# Fitting a minibinder to a mixed aromatic and charged surface

The site on this target, an unannotated protein from an unclassified Lentimonas (possibly just one domain of it), posed a mixed chemical problem. Aromatic rings lay among acidic and basic side chains and exposed backbone groups, so a binder had to cover greasy patches without leaving buried polar atoms unpaired. The structures and binding effects described here were computed, not measured, and are best read as plausible guesses.

Target sequence: MKSQNSTTIKTLTTFACFSAMALLNACTPKAELEPGLDELSARFQAANKADTIEPMLDLYYLEGCDKMITSRLKGALNFELGFPIERIEFEPLSGASEETIEFTYNGASYGPSLEPRYRMKVLYAVEDRFTSLFTVGKNPKGEWQIICAKPKPPLRY

Starting 65-residue minibinder: SEEEARKALLEIWKEFKGPSNDELVEAVANISLDALREVFKQIGSSEDAKEFVARVLEIVRLVPN

Modelled complex:
């Protein structure tokens, strides 16, 4: 009577913790992606073959992003332009801080231009094979775009 | 200055353990892409170096300035 209740409770707690870990693993999509990400992947590959970075810029949701950011963004995109692409993968956000697209600079706070939804990882087929990292979200039309950072309103509190 | 930004990136690299956006932004905002290429040459092409390069380039695409 007494040991059964204690053992059952501990067993259920341990089993529930194990089941919660299994559910977390099962809820981590590996190949199940929201519709439209394959279209963004195809657009990225096509833009990568262009003679200029403008098609790459067209993949960005730039509303509210500073023109100075756009200038540096152009330079960074040109650095990678034309690298042969081995594959593009999308991963749900892991919760890592770098995925938030949030930072403070010169007393101003910045946040993402769209709600972050996926990490886009572009593996380049260059000699040392490196991965470039992007964060993507859905624009108001429901299309997938790459996120830039935009200024947040000043803090009131 | 650009010299201070270069030194900051090399110091962040030596402690590499997934630096925060704030740490990278401070260093990246004041460095040119040409100087970044020189930093990338200096740190080499190990797997850790490639991961660092990816994070720096991501931040370059995000920073104002």
């Amino acid at each position: 009577m007494k040991s059964q209740n204690s053992t059952t409770i501990k067993t259920l707690t341990t089993f529930a913790c194990f089941s919660a870990m299994a559910l977390l693993n099962a809820c981590t999509p590996k190949a199940e992606l929201e519709p439209g990400l394959d279209e963004l992947s195809a657009r990225f590959q096509a833009a990568n073959k262009a003679d200029t970075i403008e098609p790459m810029l067209d993949l960005y949701y730039l509303e509210g992003c500073d023109k100075m950011i756009t200038s540096r963004l152009k330079g960074a995109l040109n650095f990678e332009l034309g690298f042969p692409i081995e594959r593009i993968e999308f991963e749900p956000l892991s919760g890592a801080s770098e995925e938030t697209i949030e930072f403070t600079y010169n007393g101003a706070s910045y946040g993402p231009s769209l709600e972050p939804r996926y990490r886009m990882k572009v593996l380049y087929a260059v000699e040392d094979r490196f991965t470039s990292l992007f964060t993507v979200g859905k624009n108001p039309k429901g299309e997938w775009q790459i996120i830039c950072a935009k200024p947040k309103p000043p803090l009131r509190y | 200055s650009e010299e201070e930004a270069r030194k900051a990136l090399l110091e962040i690299w030596k402690e590499f353990k997934g630096p925060s956006n704030d740490e990278l932004v401070e260093a990246v905002a004041n460095i040119s892409l040409d100087a970044l290429r020189e930093v990338f040459k200096q740190i080499g092409s190990s797997e850790d170096a490639k991961e660092f390069v990816a994070r720096v380039l991501e931040i370059v695409r995000l920073v104002p300035n």

Every substitution was made in the binder. Each mutant was built on, and compared with, the parent sequence, meaning the best design up to that point.

## 1. Leu57Met

Leu57, in helix 4, rested against the target's Phe79 and Phe130. With methionine there, the design ranked about the same and was not adopted. Met57 kept the Phe79 contact but lost Phe130, suggesting that another hydrophobic side chain of similar size was an adequate replacement.

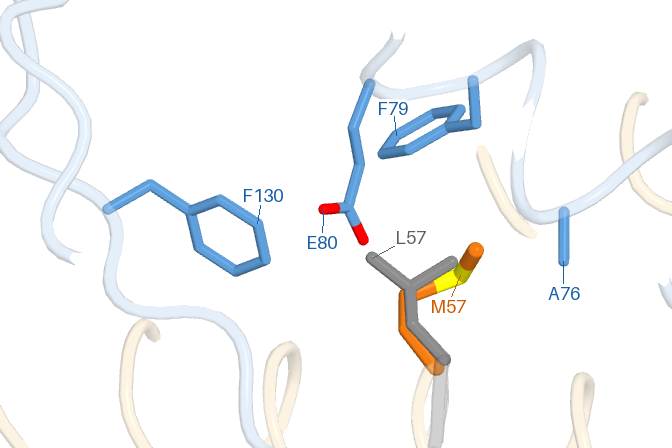
Leu57Met is shown near target Phe79 and Phe130, with the old side chain in gray, the new one in orange and target residues in blue. Only one of the repeated predictions is pictured each time, with dashes for its possible hydrogen bonds; the text follows the consensus of the predictions, so the two can differ.

## 2. Arg6Met, Arg37Lys and Lys50Arg

Arg6 in helix 1 had no lasting target contact, and Arg37 in helix 3 lay against target Phe79. Lys50 in helix 4 hydrogen-bonded to the target backbone at Asp128 and Arg129 and touched Asp128 and Phe130. Predicted binding was stronger, and this mutant became the parent sequence.

Met6 stayed out of the interface and Lys37 retained Phe79. Arg50 gave up the backbone bonds and sat against target Arg129, a like-charge pairing that hardly explained the gain. Elsewhere, binder Asn21 gained a hydrogen bond to the target's Glu98 backbone, binder Glu58 bonded to target Thr135, and binder Leu62 reached target Phe103, although some other packing was lost. These adjustments may have helped, but no single substitution could be credited.

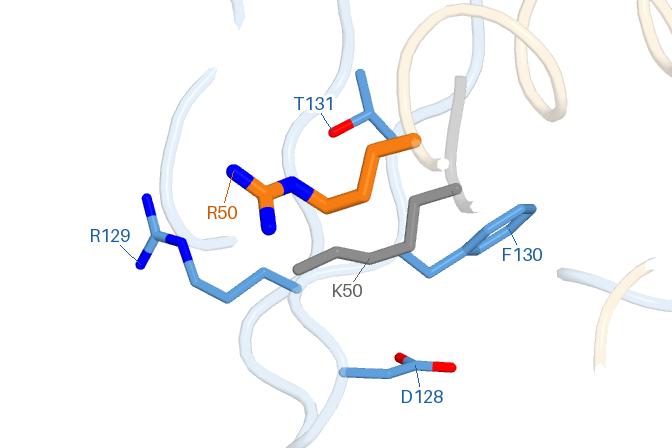
Lys50Arg is shown beside target Asp128, Arg129 and Phe130.

## 3. Ala29Glu

Ala29, in helix 2, touched target Tyr105 and hydrogen-bonded through its backbone to target Arg72. Glutamate left predicted binding essentially unchanged, so alanine stayed. Glu29 made the same contacts, probably because a main-chain bond does not require a particular side chain.

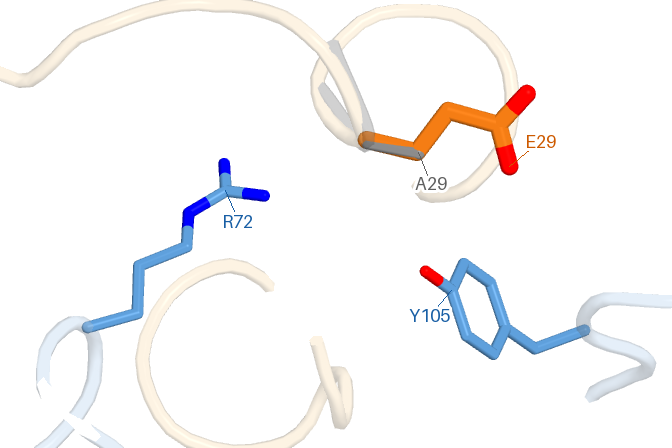
Ala29Glu appears with target Arg72 and Tyr105.

## 4. Ala29Arg, Glu58Val and Arg61Tyr

Ala29, beside target Arg72 and Tyr105, was replaced together with two helix 4 residues. Glu58 had formed a salt bridge with target Arg119, bonded to Thr135 and touched Leu133. Arg61 had lain against target Leu73, Ala76 and Phe134, paired with Glu80, and hydrogen-bonded to Ser132 and the Leu133 backbone. The modelled interface deteriorated sharply.

Val58 touched target Glu98 and Leu133, while Tyr61 met target Arg72, Leu73 and Ala76 and bonded through its backbone to Thr70. Arg29 kept target Tyr105 and bonded to Asn106. Losing the salt bridges and their neighbouring hydrogen bonds was the likeliest cause, though the individual costs could not be separated.

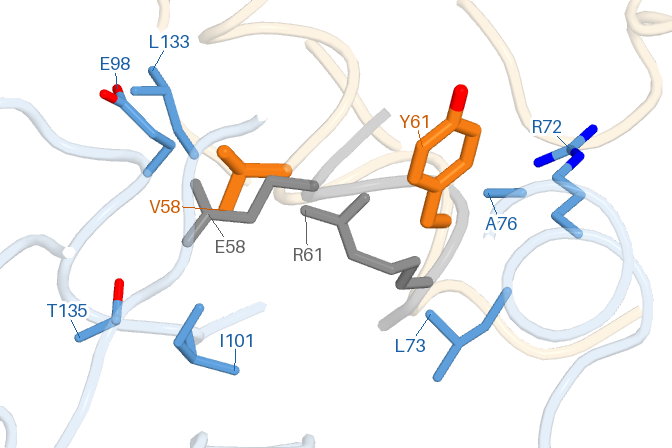
Arg61Tyr and Glu58Val are drawn with target Arg72, Leu73, Ala76, Glu98, Leu133 and Thr135.

## 5. Val53Lys

Val53, in helix 4, leaned on target Phe130. The lysine mutant ranked better and was carried forward as the parent sequence. Lys53 still touched Phe130, binder Val60 gained contact with target Arg72, and binder Arg55 was no longer close to the like charge of target Arg119. Lysine's methylene groups can cover a ring while its charged tip stays in water, which may have suited this spot.

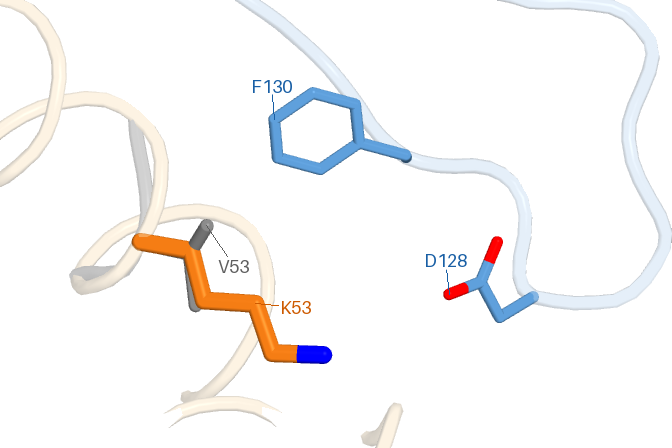
Val53Lys is shown near target Asp128 and Phe130.

## 6. Arg55Ala

Arg55, also in helix 4, lay along target Glu98. Trimming it to alanine weakened predicted binding. Ala55 scarcely reached Glu98, and binder Asn21 lost its packing there while gaining bonds to target Ser97 and Thr100. A long, positive side chain probably helped hold this acidic part of the target in place.

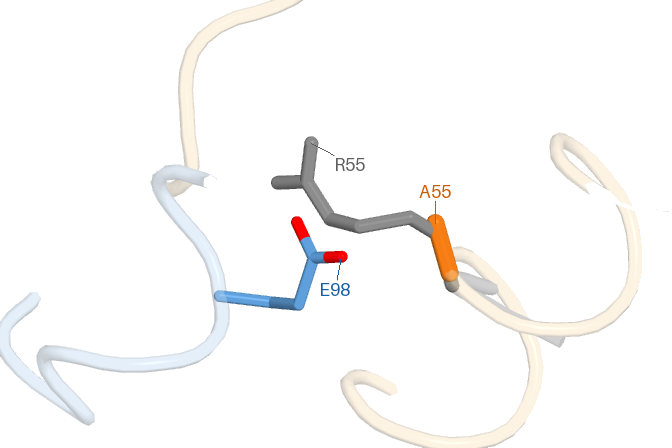
Arg55Ala appears next to target Glu98.

## 7. Arg61Lys

This substitution kept the charge of Arg61, which linked the target's Glu80, Ser132 and Leu133 backbone amid hydrophobic neighbours. The mutant ranked worse. Lys61 preserved the packing, salt bridge and Ser132 bond and added target Leu77, but the Leu133 backbone bond disappeared, as did the bond from binder Glu58 to target Thr135. Charge alone seemed insufficient: arginine's broad guanidinium group can span more hydrogen-bond partners than lysine's amine.

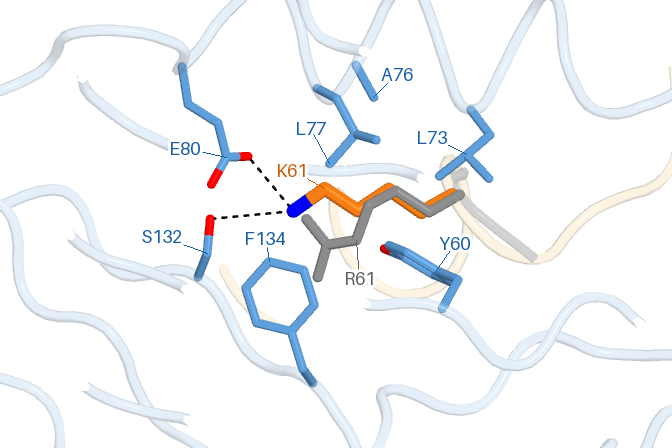
Arg61Lys is drawn among target Leu73, Leu77, Glu80, Ser132 and Phe134.

## 8. Ala29Gly, Val63Leu and Asn65Asp

Ala29 and the C-terminal loop's Val63 both touched target Tyr105, while Asn65 only grazed target Met68, Ser71, Arg72 and Tyr105. The ranking hardly moved, and the parent sequence was retained.

Gly29 bonded through its backbone to target Arg72 and Tyr105, Leu63 added packing on target Arg72 and Phe103, and Asp65 hydrogen-bonded to target Ser71. Binder Ile31 lost its bond to Arg72 and binder Pro64 left Phe103, so gains and losses may have cancelled.

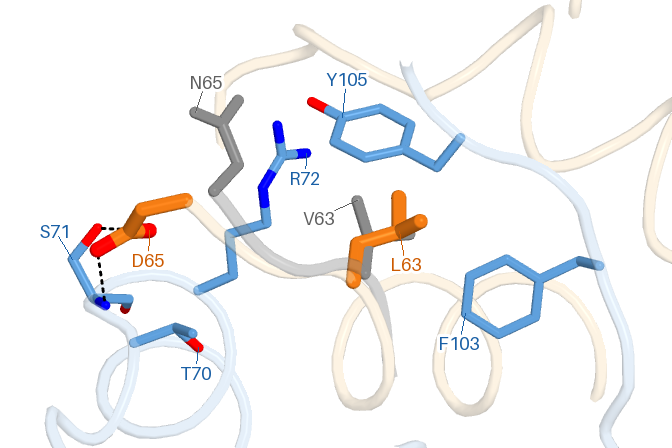
Val63Leu and Asn65Asp are shown with target Thr70, Ser71, Arg72, Phe103 and Tyr105.

## 9. Leu33Glu, Val60Lys and Val63Phe

Leu33 in helix 3 covered target Gly75 and Ala76, Val60 in helix 4 touched target Arg72, and Val63 met target Tyr105. This combination ranked far worse. No reliable binding pose emerged, so new contacts could not be read. A carboxylate on a nonpolar patch, a lysine beside an arginine and an oversized ring were all plausible causes.

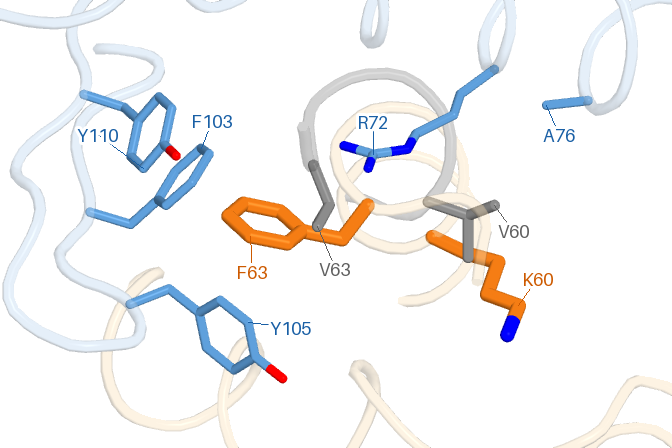
Val63Phe and Val60Lys appear with target Arg72, Ala76, Phe103 and Tyr105.

## 10. Val28Ile, Ala29Pro and Leu33Met

The backbones of Val28 and Ala29 in helix 2 bonded to target Arg72, and Leu33 sat over target Gly75 and Ala76. Predicted binding was weaker. Ile28 kept its bond and Met33 extended its packing to target Phe79, but Pro29 only brushed Arg72 and lost target Tyr105. Proline may have distorted the helix, although it was not tested alone.

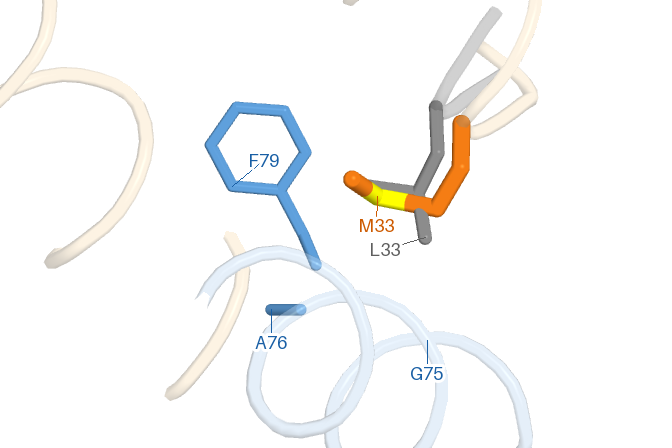
Leu33Met is shown with target Gly75, Ala76 and Phe79.

## 11. Asn65His

The terminal Asn65 made only glancing contacts, including with target Arg72 and Tyr105. With histidine, the modelled interface deteriorated. His65 was similarly detached, so its own contacts explained little. The cost may have been indirect, since binder Ile31 and Val60 both lost their hold on Arg72.

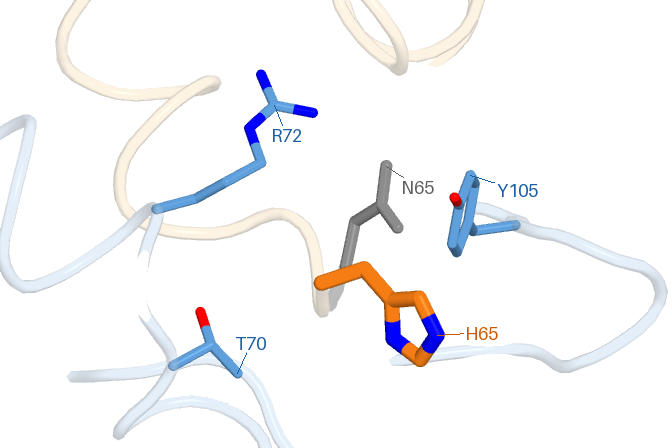
Asn65His is drawn near target Thr70, Arg72 and Tyr105.

## 12. Ile59Arg

Ile59, in helix 4, had no persistent contact with the target. Arginine here made predicted binding much weaker. Arg59 bonded to the target's Thr100 backbone, while binder Asn21 traded its bonds to the backbone of target Glu98 and Glu102 for Ser97 and Thr100. Arginine may have displaced Asn21, or removed hydrophobic support within the binder.

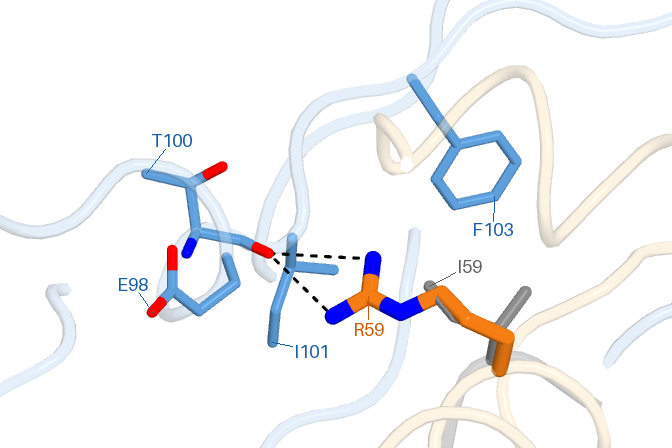
Ile59Arg appears with target Glu98, Thr100, Ile101 and Phe103.

## 13. Val25Phe

Val25, in helix 2, nestled against target Phe103 and Tyr105. The phenylalanine mutant ranked much worse. Phe25 kept only Phe103, and binder Asn21 lost its contacts with target Glu98 and Glu102. The ring was probably too large for a space that valine fitted, disturbing the neighbouring helical turn.

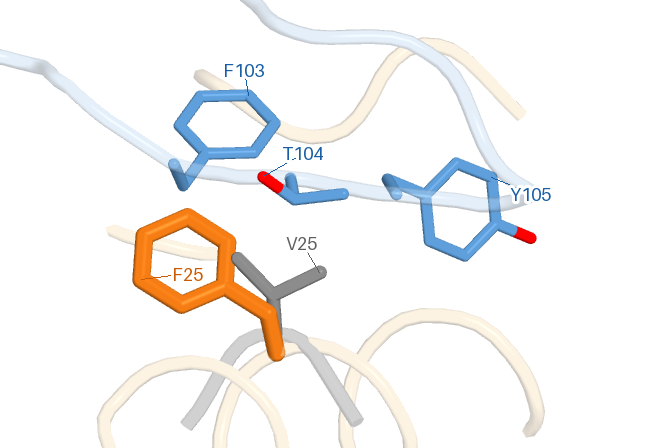
Val25Phe is shown beside target Phe103, Thr104 and Tyr105.

## 14. Phe40Trp

Phe40, in helix 3, rested on target Phe79. Enlarging it to tryptophan led to weaker predicted binding. Trp40 reached both Phe79 and target Phe130, but binder Ala54 left target Ser132 and binder Val60 left target Arg72. The bulk may have shifted the helices, though the mixed gains and losses gave no clear explanation.

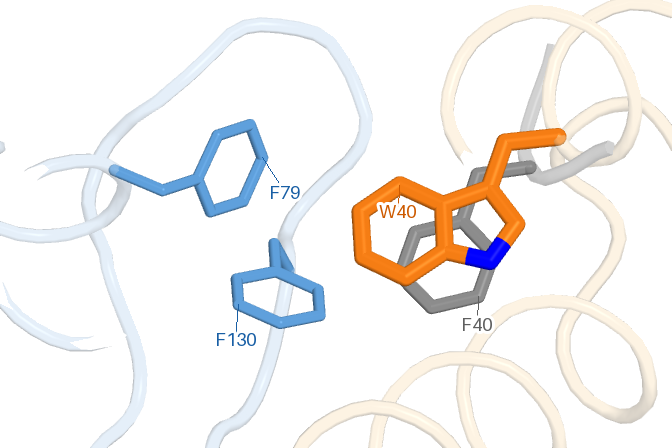
Phe40Trp is drawn with target Phe79 and Phe130.

## 15. Ile31Tyr, Arg50Lys and Lys53Leu

The loop residue Ile31 bonded through its backbone to target Arg72, while Arg50 and Lys53 touched target Arg129 and Phe130, respectively. The modelled interface deteriorated greatly. Lys50 recovered its original bonds to the target backbone, but Tyr31 hardly met Arg72 and Leu53 had no stable target contact. Binder Glu58 also lost target Leu133 and Thr135. Together, these losses apparently outweighed the restored bonds.

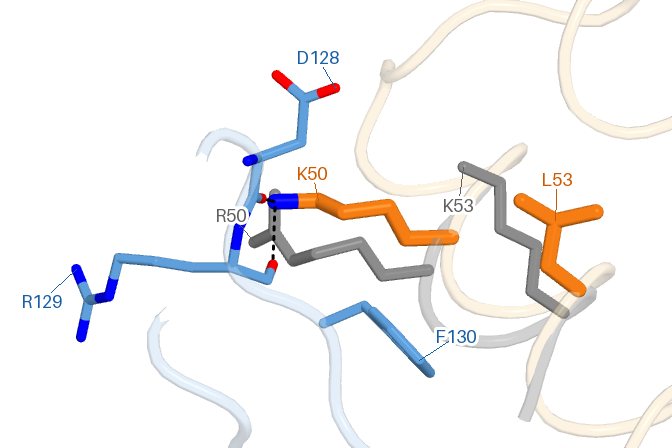
Arg50Lys and Lys53Leu appear beside target Asp128, Arg129 and Phe130.

## 16. Asn21Tyr

Asn21, in helix 2, touched target Glu98 and hydrogen-bonded to the backbone of Glu98 and Glu102. Predicted binding was far weaker with tyrosine. Tyr21 lay against target Glu98 and Phe103 but made neither bond. Ring packing seemed a poor exchange for a small amide matched to exposed backbone.

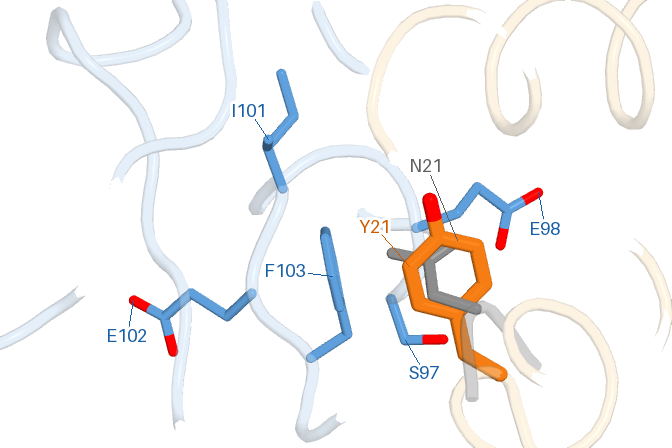
Asn21Tyr is shown with target Glu98, Glu102 and Phe103.

## 17. Ala54Glu

Ala54, in helix 4, sat against target Ser132. The glutamate mutant ranked worse. Glu54 bonded to target Thr131 and touched Leu133, yet binder Asn21 lost its bonds to the target backbone. Accommodating the longer side chain may have tilted the binder at the expense of more valuable contacts.

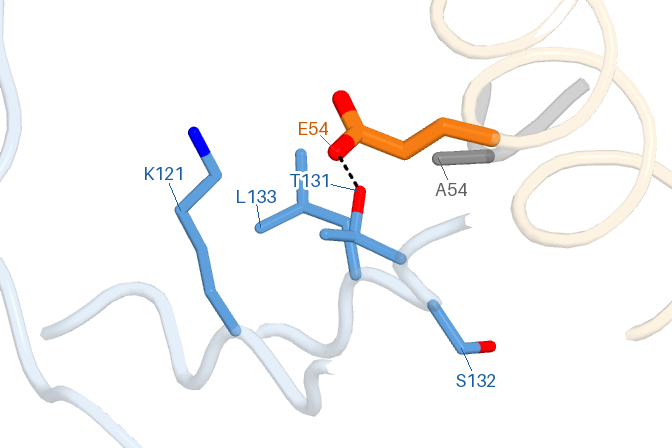
Ala54Glu is drawn near target Thr131, Ser132 and Leu133.

## The final design and what the predictions favored

Mutant 5 was the best design overall, carrying Arg6Met, Arg37Lys, Lys50Arg and Val53Lys. It ranked far better than the start, and its interface was predicted with confidence.

Final sequence: SEEEAMKALLEIWKEFKGPSNDELVEAVANISLDALKEVFKQIGSSEDAREFKARVLEIVRLVPN

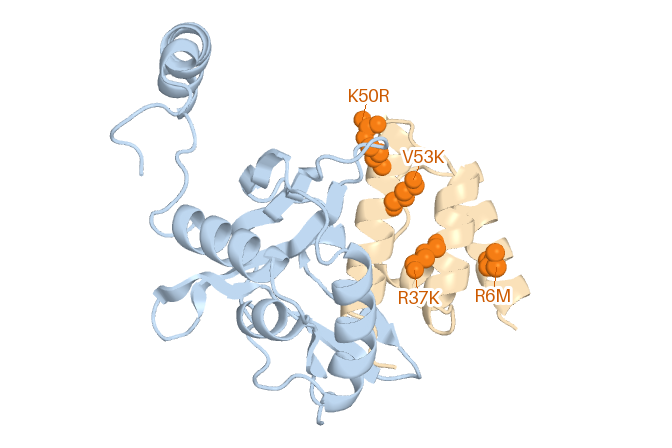
The whole final complex is shown with the target in pale blue, the binder in pale orange and side chains that differ from the start as orange spheres.

The predictions favored precisely matched polar groups on the binder: a small amide at position 21 for the backbone of target Glu98 and Glu102, and arginine at 61 for target Glu80, Ser132 and the Leu133 backbone. An acid at 58 appeared to suit target Arg119 and Thr135, though it was never changed alone. Long basic side chains were preferred at 53, over target Phe130, and at 55, beside target Glu98.

Around these, the favored binder offered moderately sized hydrophobic groups: Val25 against target Phe103 and Tyr105, Leu33 over target Gly75 and Ala76, and Phe40 with leucine or methionine at 57 against target Phe79. Binder Leu62 and Pro64 added packing but were never varied. The binder backbone at 28, 29 and 31 held target Arg72.

The predictions argued against extra bulk at binder positions 21, 25, 40 and 54, arginine at 59, histidine at 65 and, less certainly, proline at 29 or charges at 33 and 60. New contacts did not pay when they came at the cost of the hydrogen bonds made by binder Asn21, Glu58 or Arg61.